Scientist: The target is endoribonuclease YbeY: MSQPDLSLSLQFADPRHKAVLPRHKVMRWMRAALELPGEMTVRIVDAEEGRTLNREYRQKDYATNVLTFDYTHEPVVAADLVICAEVVEREAREMGVDLTAHYAHMLVHGTLHAQGYDHEEDDEAECMEARETEILLALGFPDPYKK

The starting minibinder is: SREEEIRRVEKEIAELRVLIRAARRRVNVVIAKMYASKSEKEKEELRKVLEKEEEEYEELRKKLRAKKAELKKLKQ

Structure prediction before any mutation:
């Protein structure tokens, strides 16, 4: 099945992981998760910007790994993903997973979120996690939920 | 019959999931509009819309949880 087109703006406000996030890989990972054409921005931020955004828009006073701002769902998936480099790095270290694999997981997760997947209920979380796993395995990454 | 009641509740749950998905989409779009806005006045107005949309979303989720509990009891 051919994958939808993606128009991507990739921005590094925090450049610490630029070497593991070349545009062509980010494109490949996100396109694997798209069901419709995408017009998306990925912004990699530091912990201060991540905390500020989460506080203002999610009412949570801490930095989280991925924030999704979805503008449209059809006929084009239009969204901004904001990824906190420090949180992704810490999580990868704590979980003992490869940094690149953890970024691929975060990008797939955010792209699914932009399309209306959610994890607020247990059954929703199981559905989203199953889809994430399917995509990541097809990309050649390990199952992110298997330990 | 009990089987008819189970089917009725399952249909209501499916209908609620459709409504919840639409409501979640409305909440998310308002948040994204706030994020994209450069006007603090517009953000303040959007916060009022957000509060209303979040309330409607939470009311639907409460209904869903109640119907899931009803279904569980019927299947005992």
């Amino acid at each position: 099945m051919s994958q939808p087109d993606l128009s991507l703006s990739l921005q590094f406000a925090d450049p610490r992981h630029k070497a593991v996030l070349p545009r062509h890989k980010v494109m490949r990972w996100m396109r694997a998760a798209l069901e419709l054409p995408g017009e998306m921005t990925v912004r990699i931020v530091d912990a201060e910007e991540g905390r500020t955004l989460n506080r203002e828009y999610r009412q949570k006073d801490y930095a989280t790994n991925v924030l999704t701002f979805d503008y449209t769902h059809e006929p084009v998936v239009a969204a901004d993903l904001v990824i906190c480099a420090e949180v992704v790095e810490r999580e990868a270290r704590e979980m003992g997973v490869d940094l690149t694999a953890h970024y691929a997981h975060m990008l797939v997760h955010g792209t699914l979120h932009a399309q209306g997947y959610d994890h607020e209920e247990d059954d929703e979380a199981e559905c989203m996690e199953a889809r994430e796993t399917e995509i990541l395995l097809a990309l050649g990454f390990p199952d992110p939920y298997k330990k | 019959s009990r089987e008819e009641e189970i089917r009725r509740v399952e249909k209501e749950i499916a209908e609620l999931r459709v409504l919840i998905r639409a409501a979640r989409r409305r909440v998310n779009v308002v948040i994204a509009k706030m994020y994209a806005s450069k006007s603090e006045k517009e953000k303040e107005e959007l916060r009022k819309v957000l509060e209303k949309e979040e309330e409607e979303y939470e009311e639907l989720r409460k209904k869903l949880r109640a119907k899931k509990a009803e279904l569980k009891k019927l299947k005992q």

Colleague: Every structure and binding outcome here comes from prediction, not measurement.

Scientist: With that design as the template, what does Y35L in helix 1 do?

Colleague: It ranks far lower. Binder Tyr35 rests against target Leu53, Tyr57, Phe69 and Asp80, and with leucine the model cannot place the binder reliably. Leucine probably covers too little of this largely hydrophobic patch.

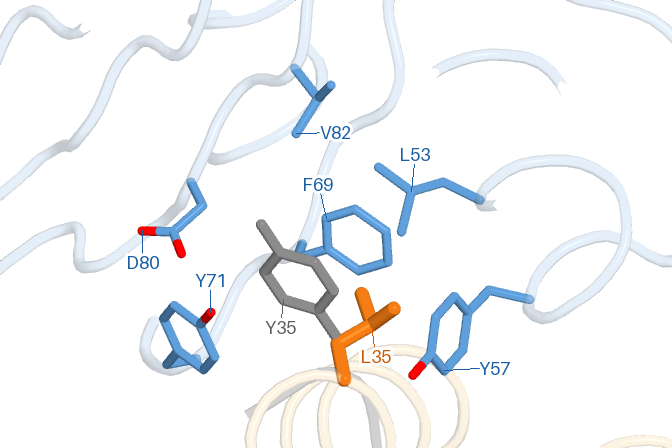
Y35L is overlaid on the template's pose near target Leu53, Tyr57, Phe69 and Asp80, with the old side chain gray, the new one orange and target residues blue. The close-ups each come from a single predicted structure, whose polar contacts are dashed; a bond that most other predictions lack is treated as absent in the text.

Scientist: And A32L, on the same helix?

Colleague: Predicted affinity is much lower. Binder Ala32 sits against target Phe69 and Tyr71, while the mutant has no dependable pose. Those rings may leave room for little more than a methyl group.

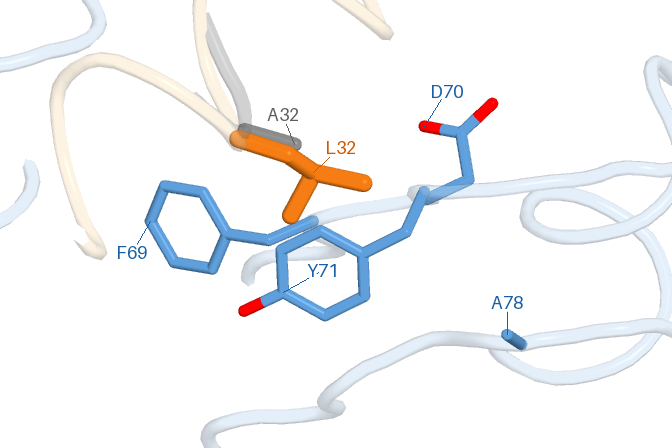
A32L is overlaid on the template's pose beside target Phe69 and Tyr71.

Scientist: What about A32M?

Colleague: That is expected to hurt. Alanine's fit against target Phe69 and Tyr71 again gives way to an uncertain pose. Methionine's flexibility may explain why it costs less than leucine.

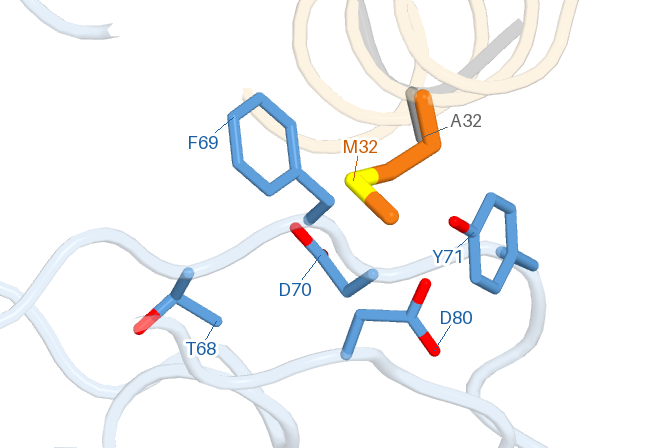
A32M is superimposed on the template's pose near target Phe69, Asp70 and Tyr71.

Scientist: How does R61K in helix 2 fare?

Colleague: It ranks about the same, so the template keeps arginine. Binder Arg61 forms salt bridges with target Glu120 and Glu121. Lysine retains the one to Glu120, and binder Met34 loses contact with target Tyr57. Keeping the positive charge may be enough here.

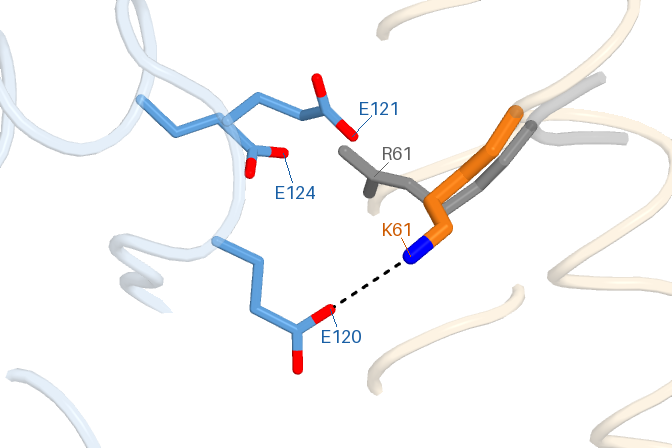
R61K is shown with target Glu120, Glu121 and Glu124.

Scientist: What happens with Y35F?

Colleague: The mutant is less likely to bind, by the model, and its placement is unreliable. Only the hydroxyl is removed, which suggests that binder Tyr35 offers more than a ring. A polar interaction near target Asp80 is conceivable, though the predicted contacts show only packing.

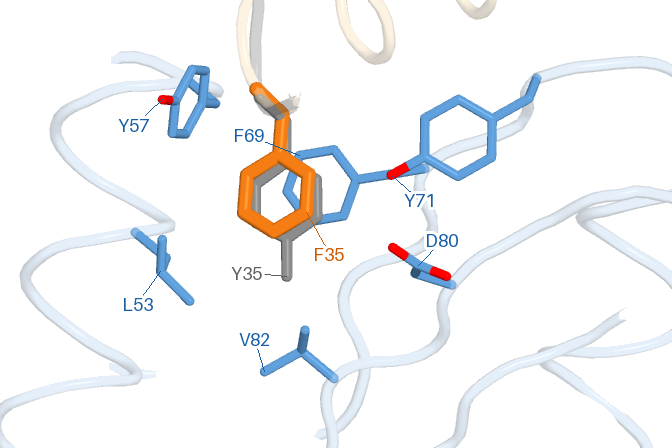
Y35F appears among target Leu53, Tyr57, Phe69 and Asp80.

Scientist: And R25H, in helix 1?

Colleague: It is predicted to be harmless, but brings no gain and is not kept. Histidine preserves arginine's hydrogen bond and packing with target His73 and also touches target Thr72, while binder Asn28 meets target Asp70. In this template, either polar side chain seems adequate.

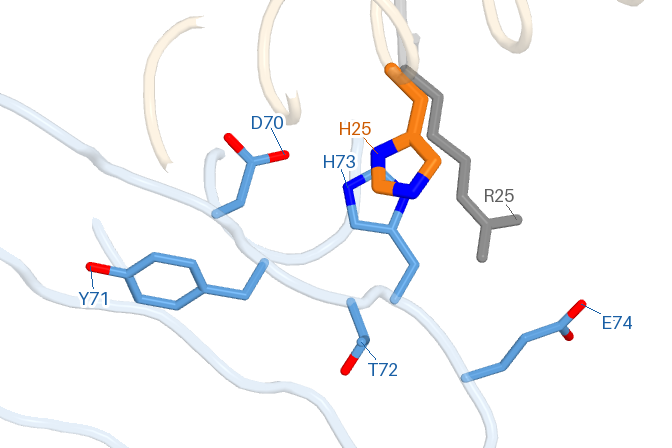
R25H is shown beside target Asp70, Thr72 and His73.

Scientist: Where does A32I land?

Colleague: It ranks much lower. Where alanine nestled against target Phe69 and Tyr71, isoleucine leaves the model without a convincing complex. Together with leucine and methionine, it points to a size limit.

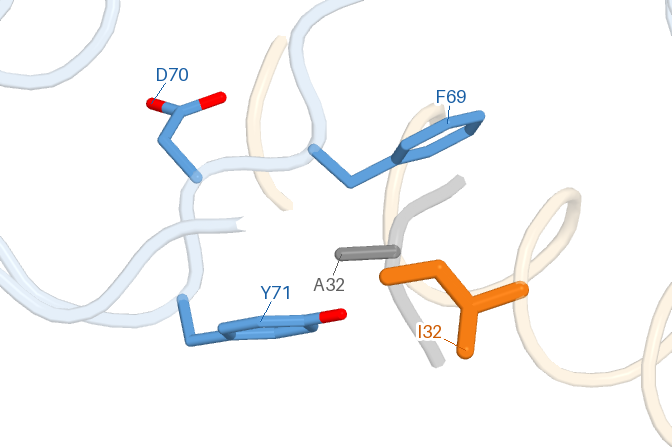
A32I is drawn with target Phe69, Asp70 and Tyr71.

Scientist: What does V49I do in helix 2?

Colleague: It ranks higher and becomes the template. Neither valine nor isoleucine touches the target consistently, so the contacts don't explain the gain.

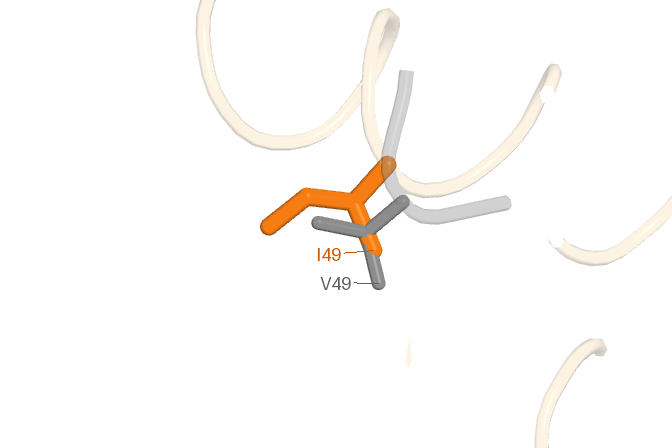
V49I is shown with no target residue near enough to draw.

Scientist: How about Y35W on that template?

Colleague: The swap is predicted to be very harmful. Tyrosine's seat on target Leu53, Tyr57, Phe69 and Asp80 gives way to an uncertain pose. Tryptophan may be too bulky, and like leucine and phenylalanine it lacks the hydroxyl.

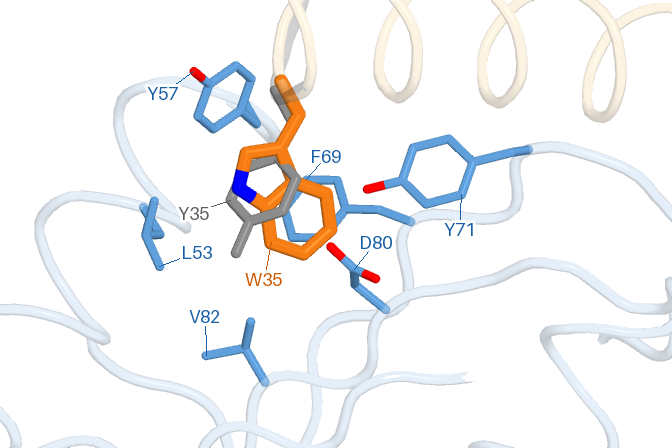
Y35W is overlaid on the template's pose near target Leu53, Tyr57, Phe69 and Asp80.

Scientist: And R17Y, in helix 1?

Colleague: Predicted affinity is higher, and the swap joins the template. Binder Arg17 makes a salt bridge with target Asp123. Tyrosine instead hydrogen-bonds to it and lies against target Glu121, Asp123 and Glu124, so broader packing may outweigh the lost charge pair. Binder Arg25 and Arg61 also gain hydrogen bonds to the backbones of target Asp70 and Glu120, respectively, and binder Tyr57 settles against that glutamate.

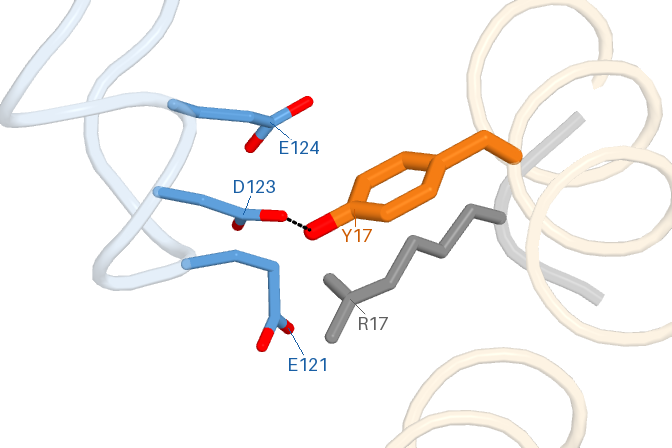
R17Y appears with target Glu121, Asp123 and Glu124.

Scientist: What about R24E, further along that helix?

Colleague: By the model, it is far less likely to bind. Binder Arg24 forms salt bridges with target Asp118 and Glu124, and the mutant cannot be placed with confidence. Those acids would presumably repel glutamate.

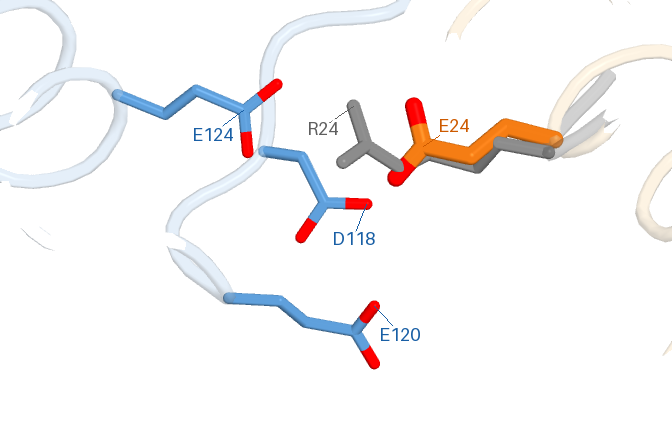
R24E is superimposed on the template's pose near target Asp118, Glu120 and Glu124.

Scientist: How does R25L compare?

Colleague: It ranks lower. Binder Arg25 now makes a salt bridge with target Asp70 and hydrogen bonds to target His73 and the backbone of Asp70 and Tyr71. Leucine only packs against them, and the pose shifts. Binder Arg24 trades its salt bridge with target Glu124 for one with Asp70, while binder Tyr17 moves its hydrogen bond from target Asp123 to Glu124. Arginine's polar contacts probably help hold the helix in register.

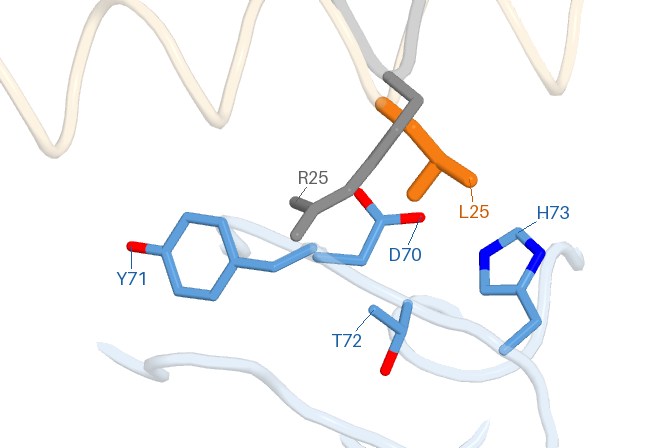
R25L is shown near target Asp70, Tyr71 and His73, with the old binder overlaid on the new pose.

Scientist: And R65E, in helix 2?

Colleague: This swap is expected to hurt. Binder Arg65 pairs with target Glu121, whereas glutamate finds no lasting partner, plausibly because that loop is acidic. Binder Tyr17 and Arg25 also lose their respective hydrogen bonds to target Asp123 and the Asp70 backbone.

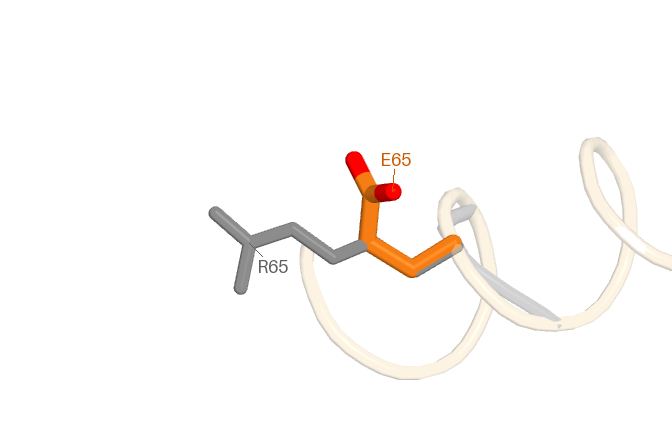
R65E is shown with the old binder overlaid on the new pose and no target residue near enough to draw.

Scientist: What does N28Y do in helix 1?

Colleague: Predicted affinity is far lower. Binder Asn28 only grazes target Asp70, yet with tyrosine no reliable pose emerges. A light contact need not mean spare room, and the ring may crowd the interface.

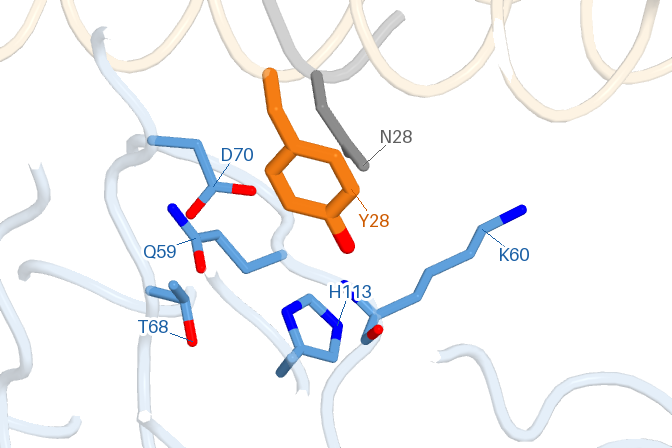
N28Y appears among target Gln59, Thr68, Asp70 and His113.

Scientist: How about R65H?

Colleague: It is predicted to be helpful and is carried forward. Histidine replaces arginine's salt bridge to target Glu121 with a hydrogen bond, although binder Arg61 loses its packing and backbone hydrogen bond with target Glu120. Alongside R65E, this suggests that a compatible polar partner matters more here than a full positive charge.

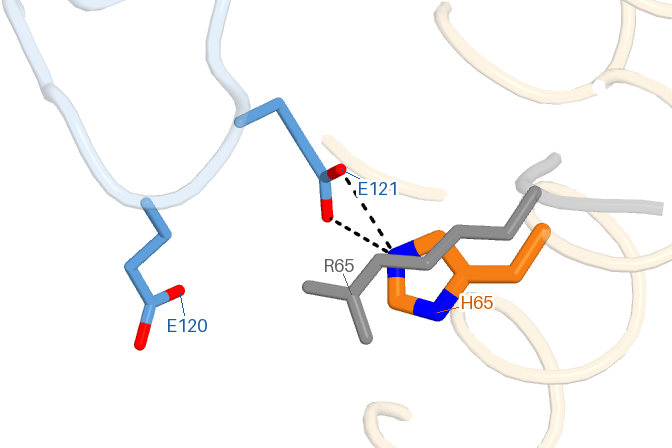
R65H is drawn with target Glu120 and Glu121.

Scientist: And V29L, in helix 1?

Colleague: The mutant is more likely to bind, by the model, and becomes the template. Valine has no consistent target contact, while leucine just reaches target Asp70 and Tyr71. Binder Ala32 regains packing against target Phe69, and binder Arg25 loses its hydrogen bond to target His73. The helix may seat better, though such light contacts are thin evidence.

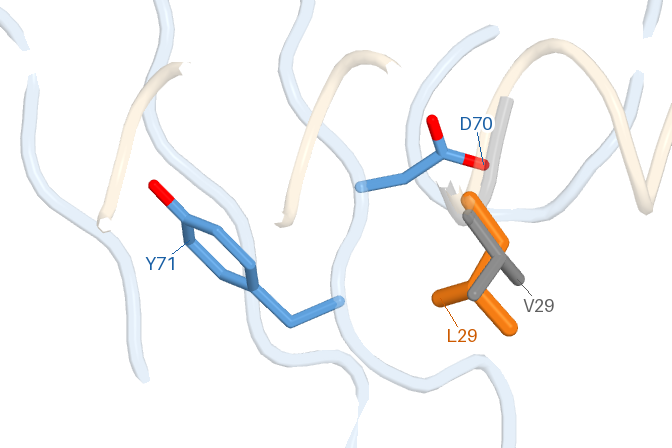
V29L is shown beside target Asp70 and Tyr71.

Scientist: What happens with R25Y?

Colleague: It ranks far lower, so arginine stays. Tyrosine keeps the packing with target His73 and the hydrogen bond to the target's Tyr71 backbone, but loses arginine's salt bridge and backbone hydrogen bond with target Asp70. That loss, shared with leucine, may outweigh relieving the like-charge encounter between binder Glu58 and target Glu120. Histidine is tolerated in the starting template, where arginine lacks those Asp70 contacts.

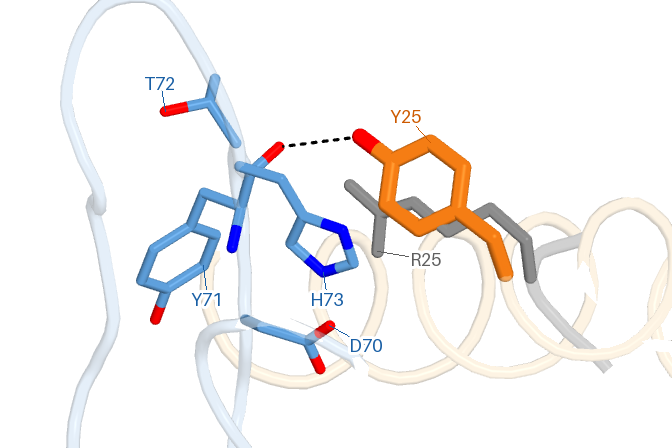
R25Y appears with target Asp70, Tyr71 and His73.

Scientist: Which design is best overall?

Colleague: The one carrying R17Y, V29L, V49I and R65H ranks far higher than the start, with a confidently predicted interface: SREEEIRRVEKEIAELYVLIRAARRRVNLVIAKMYASKSEKEKEELRKILEKEEEEYEELRKKLHAKKAELKKLKQ

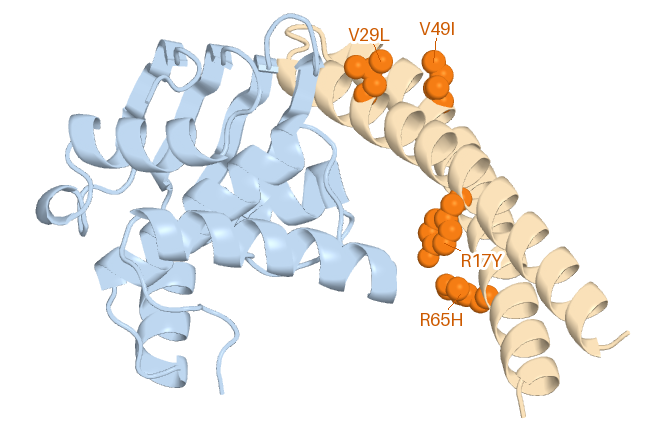
The final complex shows the target in pale blue and the binder in pale orange, with the R17Y, V29L, V49I and R65H side chains as orange spheres.

Scientist: So what does this target want from a binder?

Colleague: The predictions favor a closely fitted hydrophobic patch, with binder Ile31, Ala32, Met34 and Tyr35 covering target Leu53, Tyr57, Phe69 and Tyr71. They prefer a tiny side chain at binder position 32 and tyrosine at 35, supported by leucine at 29 and, for unclear reasons, isoleucine at 49.

The target's acidic surface calls for positive charges and hydrogen-bond donors. The model favors binder Arg24 facing target Asp118 and Glu124, and binder Arg25 holding target Asp70 and the nearby backbone. Around target Glu120 to Glu124, it prefers binder Tyr17 and His65 to arginines, and accepts arginine or lysine at 61.

On the binder, the predictions argue against bulk at 28 and 32, replacing Tyr35, leucine or tyrosine at 25, and negative charge at 24 or 65.